# Review of nanobody variants against a Priestia helix-turn-helix protein

The target was a helix-turn-helix domain-containing protein from Priestia.

Target sequence: MFTKPRSKFGRFIDKNGYTQKEISDISKLGKNTVTRLCSDQHYRPRGDTLKKIIILLKKIDKSYKADDFFDI

Starting nanobody (VHH) sequence: ELQLVESGGGLVQAGGSLTVSCAASGFTISVSTTGWSRQAPGKERELVAYITISGSTNYEDTVKGRFTISRDNAKNTLYLQMNSLKPEDTAMYYCARARARSLTDFYWGQGTQVTVSG

A model of the two together, with the target as the first chain:
């Protein structure tokens, strides 16, 4: 059985018990953007998307930074 | 770093009431499932109550109707209002943040002692 790859961010969200819908609602990111964040390890979020990720991370656990998950 | 700091414990007579508080830092309580567990001497830690991200509450059967969990998002603080206290409610009460829906894998504070006499 082949499973889809999970990014570092995807694994983090899964470990913390969030659904992708919950992440979309909390972060105000679109459904497709959240899917990409969780499945594409090489995605480099920029601009407004990156701002929303930073705000999201501070709400979940302020000890994490965006560069813990993404090559930015 | 994440911190959970419980307070408000103390000695109370049977039939009395007490509110314990948990100040959270390092995360926003409204984006996590949070709750209260307790551990009496010689017993295993048990889940007492939790409140989900959407605000739904759940209670262990022996405290239903007596205990109320709530949160104040502006103060980033979780509360447990305990009424009609019984000696068997005597325990160390711990604030907790759940990982996933499993309430066995979450962060614990230092605890606050509740002692019910009489």
């Amino acid at each position: 059985m082949f499973t889809k790859p999970r990014s570092k961010f995807g694994r983090f969200i899964d470990k913390n018990g969030y659904t992708q819908k919950e992440i979309s609602d909390i972060s105000k990111l679109g459904k497709n953007t959240v899917t990409r964040l969780c499945s594409d390890q090489h995605y480099r979020p920029r601009g407004d998307t990156l701002k929303k990720i930073i705000i999201l991370l501070k709400k979940i656990d302020k000890s994490y930074k965006a560069d813990d998950f993404f090559d930015i | 770093e994440l911190q959970l700091v419980e307070s408000g414990g103390g000695l109370v007579q049977a039939g009395g009431s007490l509110t314990v508080s948990c100040a959270a830092s390092g995360f926003t309580i409204s984006v996590s499932t949070t709750g209260w567990s307790r551990q009496a001497p010689g017993k295993e830690r048990e889940l007492v109550a939790y409140i989900t991200i959407s605000g739904s509450t759940n209670y262990e059967d022996t405290v239903k109707g007596r205990f109320t969990i709530s949160r104040d998002n502006a103060k980033n603080t979780l509360y447990l209002q305990m009424n009609s206290l019984k000696p068997e409610d005597t325990a160390m009460y711990y604030c907790a943040r759940a990982r996933a829906r499993s309430l066995t894998d979450f962060y614990w504070g230092q605890g606050t002692q509740v002692t019910v006499s009489g």

Every structure and outcome described here was predicted by computation, and none rests on a binding measurement.

## Round 1: S32V

The CDR1 edit S32V (numbering is sequential along each chain) left computed binding about the same. The binder's Ser32 had only grazed target Tyr18, and valine did likewise. Elsewhere, binder Val31 gained contact with target Ile60, and binder Ala100 with target Gly17 and Tyr18, but these additions brought no net benefit. The starting design remained the template, the running best on which each edit was made.

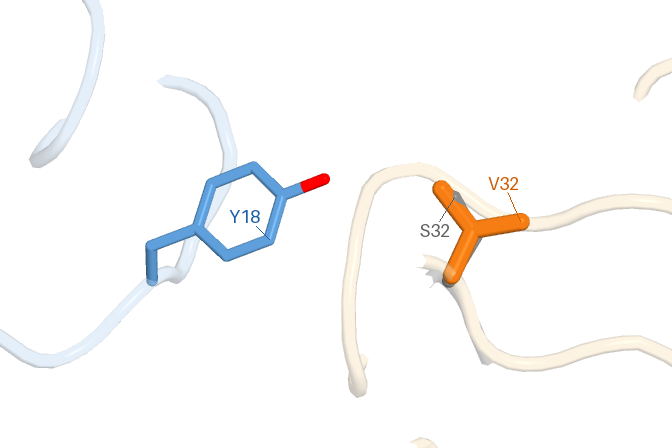
S32V is shown beside target Tyr18, with the old side chain in gray, the new one in orange and the target in blue. These views use one predicted model apiece and draw its polar contacts as dashes; the description keeps to bonds found in a majority of the models.

## Round 2: A100D

A100D, in CDR3, was expected to enhance affinity. Like the alanine before it, aspartate made only glancing contact with target Lys15, Asn16 and Gly17. The differences lay elsewhere: binder Arg101 gained a hydrogen bond to the backbone of target Gly17, and binder Val31 settled against target Ile60. The benefit may therefore have been indirect, with a polar residue helping to position the loop. A100D was carried into the template.

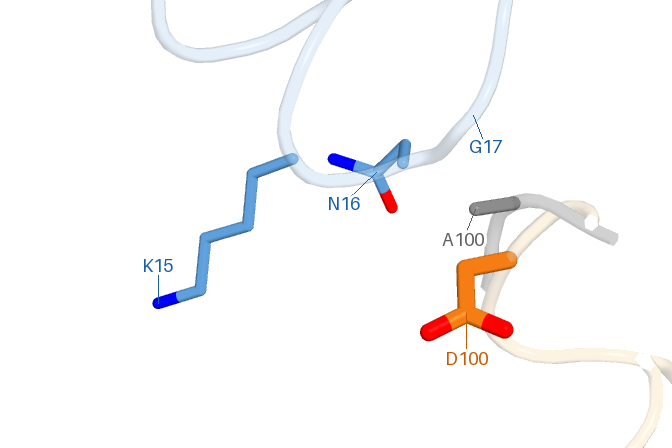
A100D is shown with target Lys15, Asn16 and Gly17.

## Round 3: V31L

Computed binding went down sharply with V31L in CDR1. The binder's Val31 had rested against target Ile26, Lys59 and Ile60 while its backbone hydrogen-bonded to target Tyr18. With leucine, the complex could not be modelled reliably. Leucine is also hydrophobic, but it is longer and branches farther from the backbone, which suggested that this site was sensitive to size and shape.

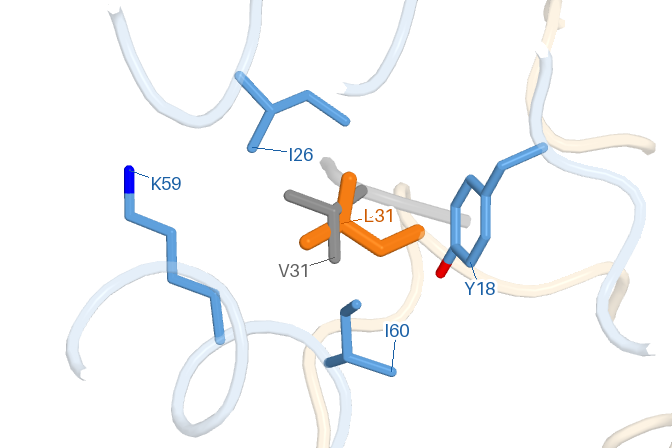
V31L appears among target Tyr18, Ile26, Lys59 and Ile60.

## Round 4: D100I

The CDR3 edit D100I was expected to hurt binding. Isoleucine lay against target Lys15, which aspartate had only brushed, but binder Val31 lost its contact with target Ile60. Closer local contact was thus no advantage, perhaps because a branched hydrocarbon suited this polar stretch of the target poorly. The template kept Asp100.

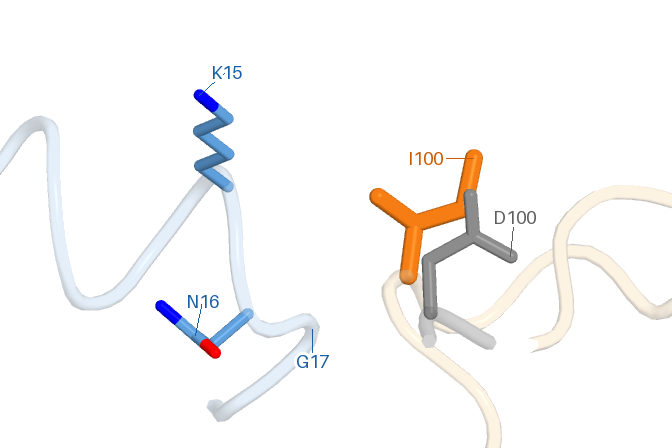
Target Lys15, Asn16 and Gly17 are drawn around D100I.

## Round 5: V31N

With V31N, the nanobody was expected to be a much weaker binder. No dependable placement emerged to compare with valine's fit against target Ile26, Lys59 and Ile60. Asparagine is fairly close to valine in size, but its amide needs hydrogen-bond partners, which two isoleucine side chains cannot offer. That mismatch was a plausible cause, and Val31 stayed.

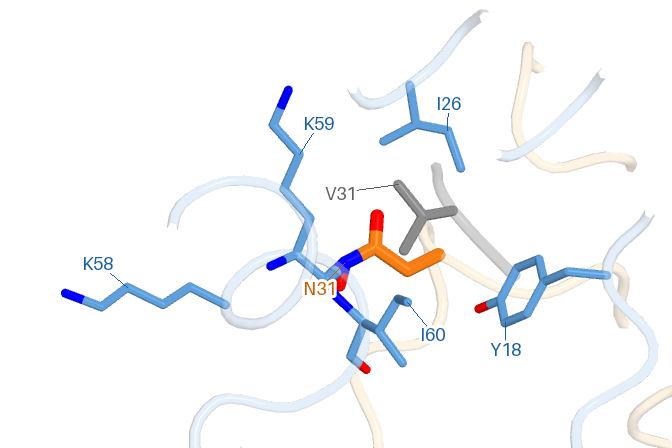
V31N is shown with target Tyr18, Ile26, Lys58, Lys59 and Ile60.

## Round 6: R101S

R101S, in CDR3, was expected to reduce affinity greatly. In the template, Arg101 lay against target Gly17, hydrogen-bonded to its backbone and formed a salt bridge with target Glu22. The serine variant gave no trustworthy model of the complex. Being short and uncharged, serine could not supply the salt bridge and probably fell short of the backbone as well, and the edit was dropped.

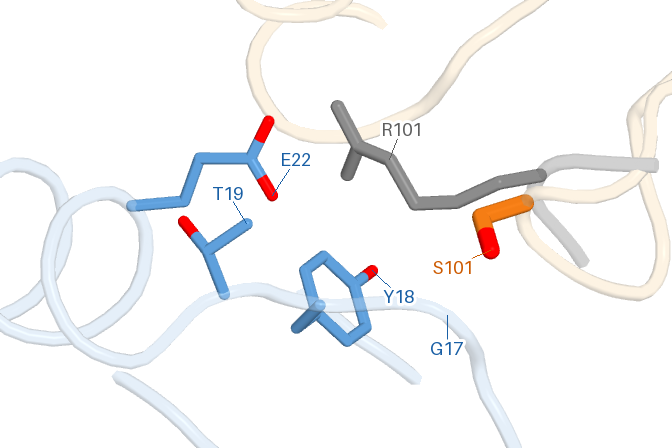
R101S is overlaid on the template's pose, near target Gly17, Tyr18, Thr19 and Glu22.

## Round 7: R101N

Computed binding went down with R101N, though less steeply than with serine. Asparagine preserved both the close contact with target Gly17 and the hydrogen bond to its backbone, and binder Asp100 gained contact with target Asn16. The salt bridge to target Glu22 was gone, however. Holding Gly17 apparently covered only part of arginine's role, and the template was unchanged.

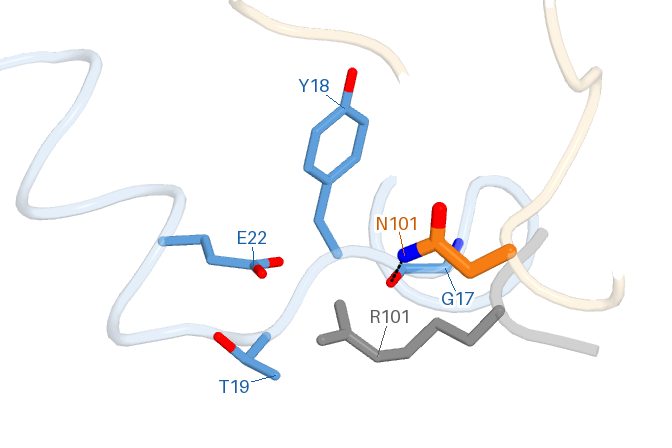
R101N appears with target Gly17, Tyr18, Thr19 and Glu22.

## Round 8: T28S

The CDR1 edit T28S was expected neither to help nor to hurt. Both threonine and serine sat against target Lys59 and shared a backbone-to-backbone hydrogen bond with it. Such a bond does not directly involve the side chain, which may explain why threonine's methyl group was dispensable. With nothing gained, Thr28 remained in the template.

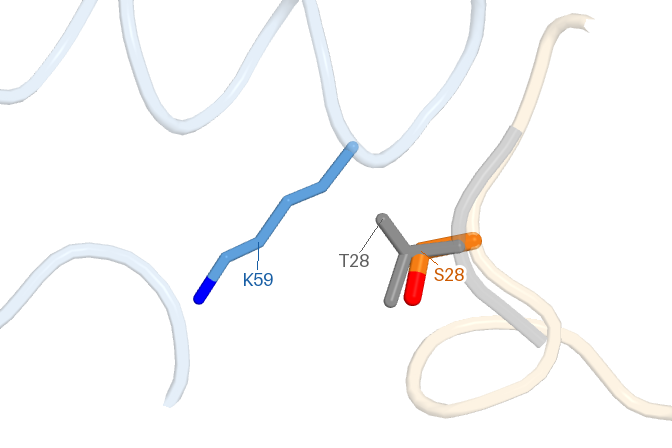
T28S is shown next to target Lys59.

## Round 9: V31Y

V31Y was expected to make the nanobody a weaker binder. Valine's contacts with target Tyr18, Ile26, Lys59 and Ile60 gave way to an arrangement too uncertain to interpret. A large aromatic ring may have been difficult to accommodate where a compact side chain had fitted, in keeping with the leucine result. The edit was not kept.

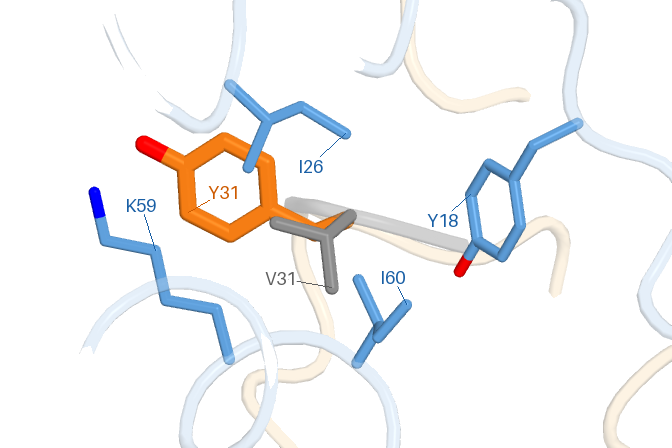
V31Y is drawn with target Tyr18, Ile26, Lys59 and Ile60.

## Round 10: F27W

Computed binding went up with F27W in CDR1. Phenylalanine had skimmed target Lys59, Ile60 and Asp61, and tryptophan made similarly light contact with target Lys58, Lys59 and Ile60. These contacts did not explain the gain. One possibility was that the larger ring supported the loop carrying binder Gly26 and Thr28, both of which hydrogen-bonded to the target's backbone. The template now carried F27W+A100D.

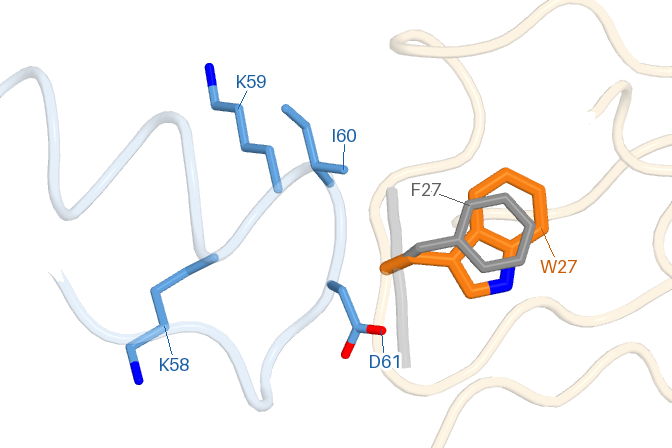
F27W is shown alongside target Lys58, Lys59, Ile60 and Asp61.

## Round 11: R97G

R97G, at the start of CDR3, was expected to hurt binding severely. The binder's Arg97 had donated a hydrogen bond to the backbone of target Ile60, and the glycine variant could not be placed on the target with any certainty. Glycine removes the side chain and also makes the backbone more flexible, so either the missing bond or a looser loop could have been responsible. Arg97 was retained.

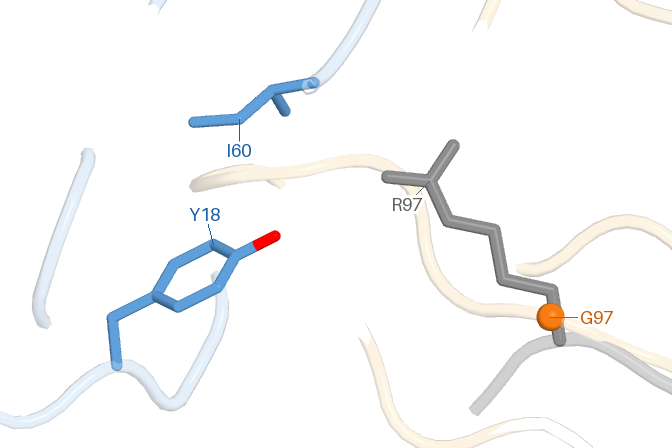
R97G is superimposed on the template's pose, with target Tyr18 and Ile60.

## Round 12: R101T

The R101T variant was expected to be a far weaker binder. Where arginine had engaged target Gly17 and Glu22, threonine yielded no reliable bound structure. This echoed serine and supported the inference that a short hydroxyl side chain lacked the reach and charge this position needed. The template stood.

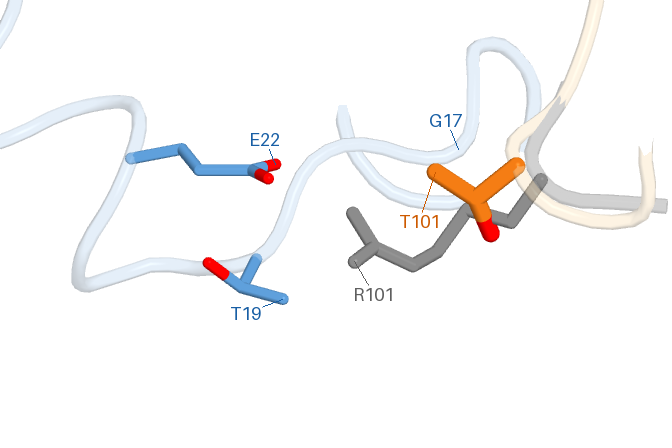
R101T is laid onto the template's pose beside target Gly17, Thr19 and Glu22.

## Round 13: R101H

R101H was expected to reduce affinity. Histidine kept the contact with target Gly17 and the hydrogen bond to its backbone, added contact with target Tyr18, and met target Glu22 through a hydrogen bond in place of the salt bridge. Histidine is mostly uncharged at neutral pH, so arginine's advantage probably lay partly in its charge. Across this position, the two replacements that held Gly17 lost less than serine or threonine, but none displaced Arg101.

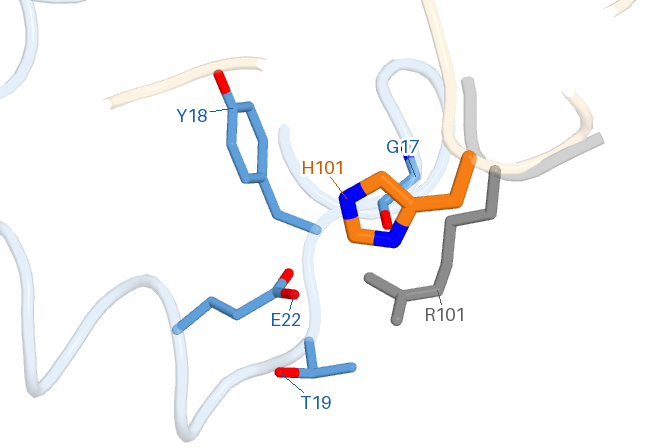
R101H is shown among target Gly17, Tyr18, Thr19 and Glu22.

## Round 14: W27Y

With W27Y in CDR1, computed binding went down. Tyrosine brushed target Lys58, Lys59 and Ile60, as tryptophan had, and also came near target Asp61. Meanwhile, the binder's framework residue Leu2 lost its contact with Asp61. Tryptophan had now outperformed two smaller aromatic residues, possibly through its influence on neighbouring parts of the binder, and it stayed in the template.

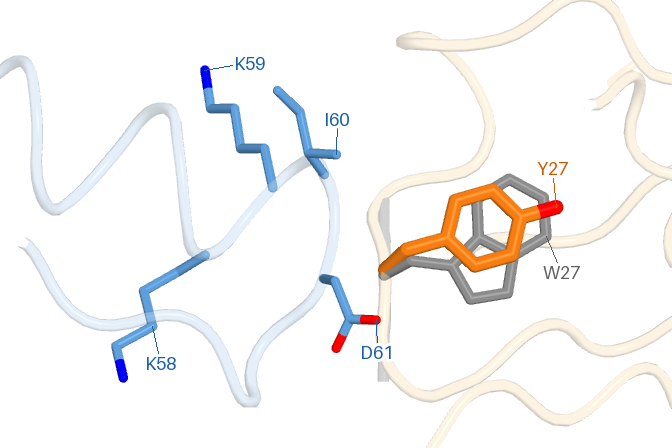
W27Y appears next to target Lys58, Lys59, Ile60 and Asp61.

## Round 15: D100N

The CDR3 edit D100N was expected to help binding. Aspartate had lightly touched target Lys15, Asn16 and Gly17, whereas asparagine grazed only Asn16. In CDR2, binder Ile53 gained contact with target Glu22. A negative charge was evidently unnecessary at position 100, despite the nearby lysine. Taken with alanine and isoleucine, the result suggested that a small polar side chain served best, perhaps by shaping the loop. The template became F27W+A100N relative to the start.

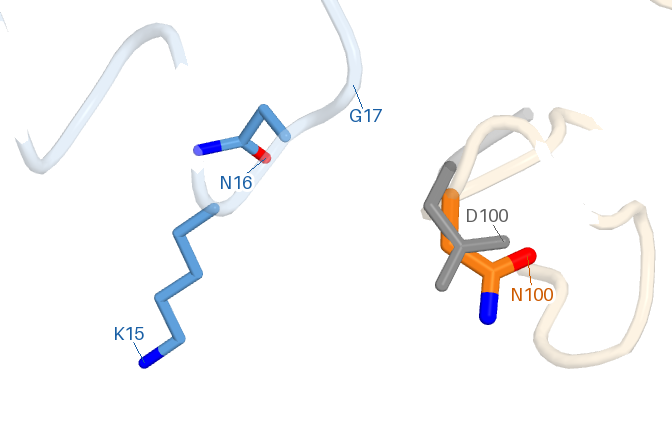
D100N is drawn with target Lys15, Asn16 and Gly17.

## Round 16: V31Y

On the updated template, V31Y was expected to reduce affinity by a large margin. This time the contacts could be read: tyrosine kept the hydrogen bond from its backbone to target Tyr18 and still met target Ile26 and Lys59, but no longer Ile60. Binder Ser32 gained a hydrogen bond to target Tyr18 and binder Arg101 gained contact with target Thr19, while binder Ile53 parted from target Glu22. The ring seemed to have shifted the interface at a cost the new contacts did not repay, and Val31 was kept.

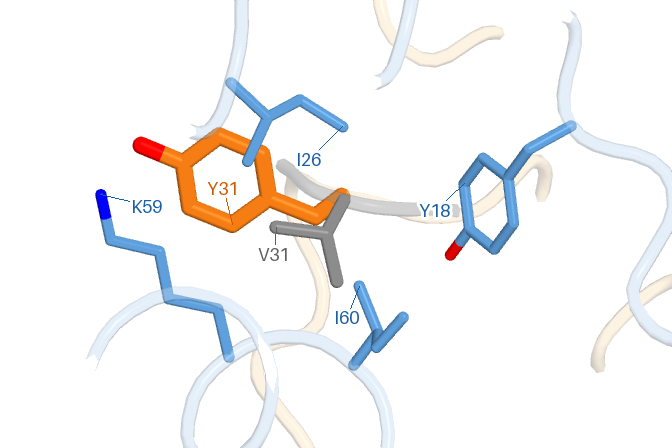
Target Tyr18, Ile26, Lys59 and Ile60 are shown around V31Y.

## The best design and what the target wants

The best design overall was the template from round 15, carrying F27W+A100N. It was expected to be a much stronger binder than the starting nanobody, and its interface was predicted with moderate confidence.

Final sequence: ELQLVESGGGLVQAGGSLTVSCAASGWTISVSTTGWSRQAPGKERELVAYITISGSTNYEDTVKGRFTISRDNAKNTLYLQMNSLKPEDTAMYYCARARNRSLTDFYWGQGTQVTVSG

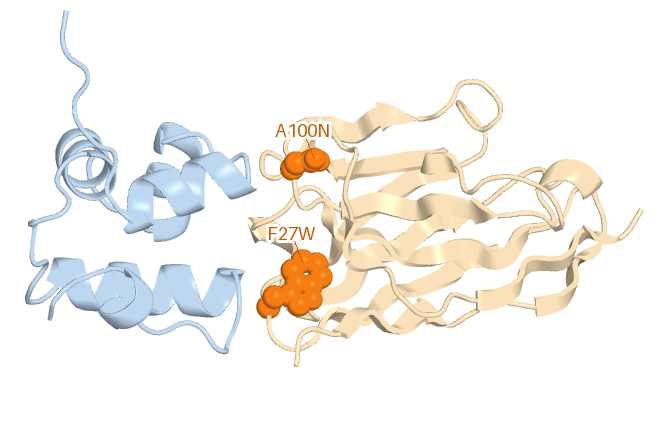
The whole final complex is shown with the target in pale blue, the binder in pale orange and the side chains changed by F27W+A100N as orange spheres.

The predictions favored an interface carried by binder Val31, Arg97 and Arg101. Position 31 called for a compact hydrophobic side chain against target Ile26, Lys59 and Ile60. Position 101 did best with a long, positively charged side chain that reached both the backbone of target Gly17 and the carboxylate of target Glu22. Arg97 supplied a hydrogen bond to the backbone of target Ile60, although it was compared only with glycine.

Around that core, the predictions favored tryptophan at binder position 27 and a small polar residue at 100, preferably neutral asparagine, even though neither made much direct contact. Binder position 28 tolerated serine, and position 32 tolerated valine. Binder Leu2, Gly26 and Ile53 also met the target but were never varied, so their preferences remained unknown.

The choices to avoid, on these predictions, were larger or polar residues at binder position 31, shorter uncharged ones at 101, glycine at 97, isoleucine at 100 and smaller aromatic rings at 27. Added contacts did not make up for replacing the compact valine at 31 or the charged arginine at 101.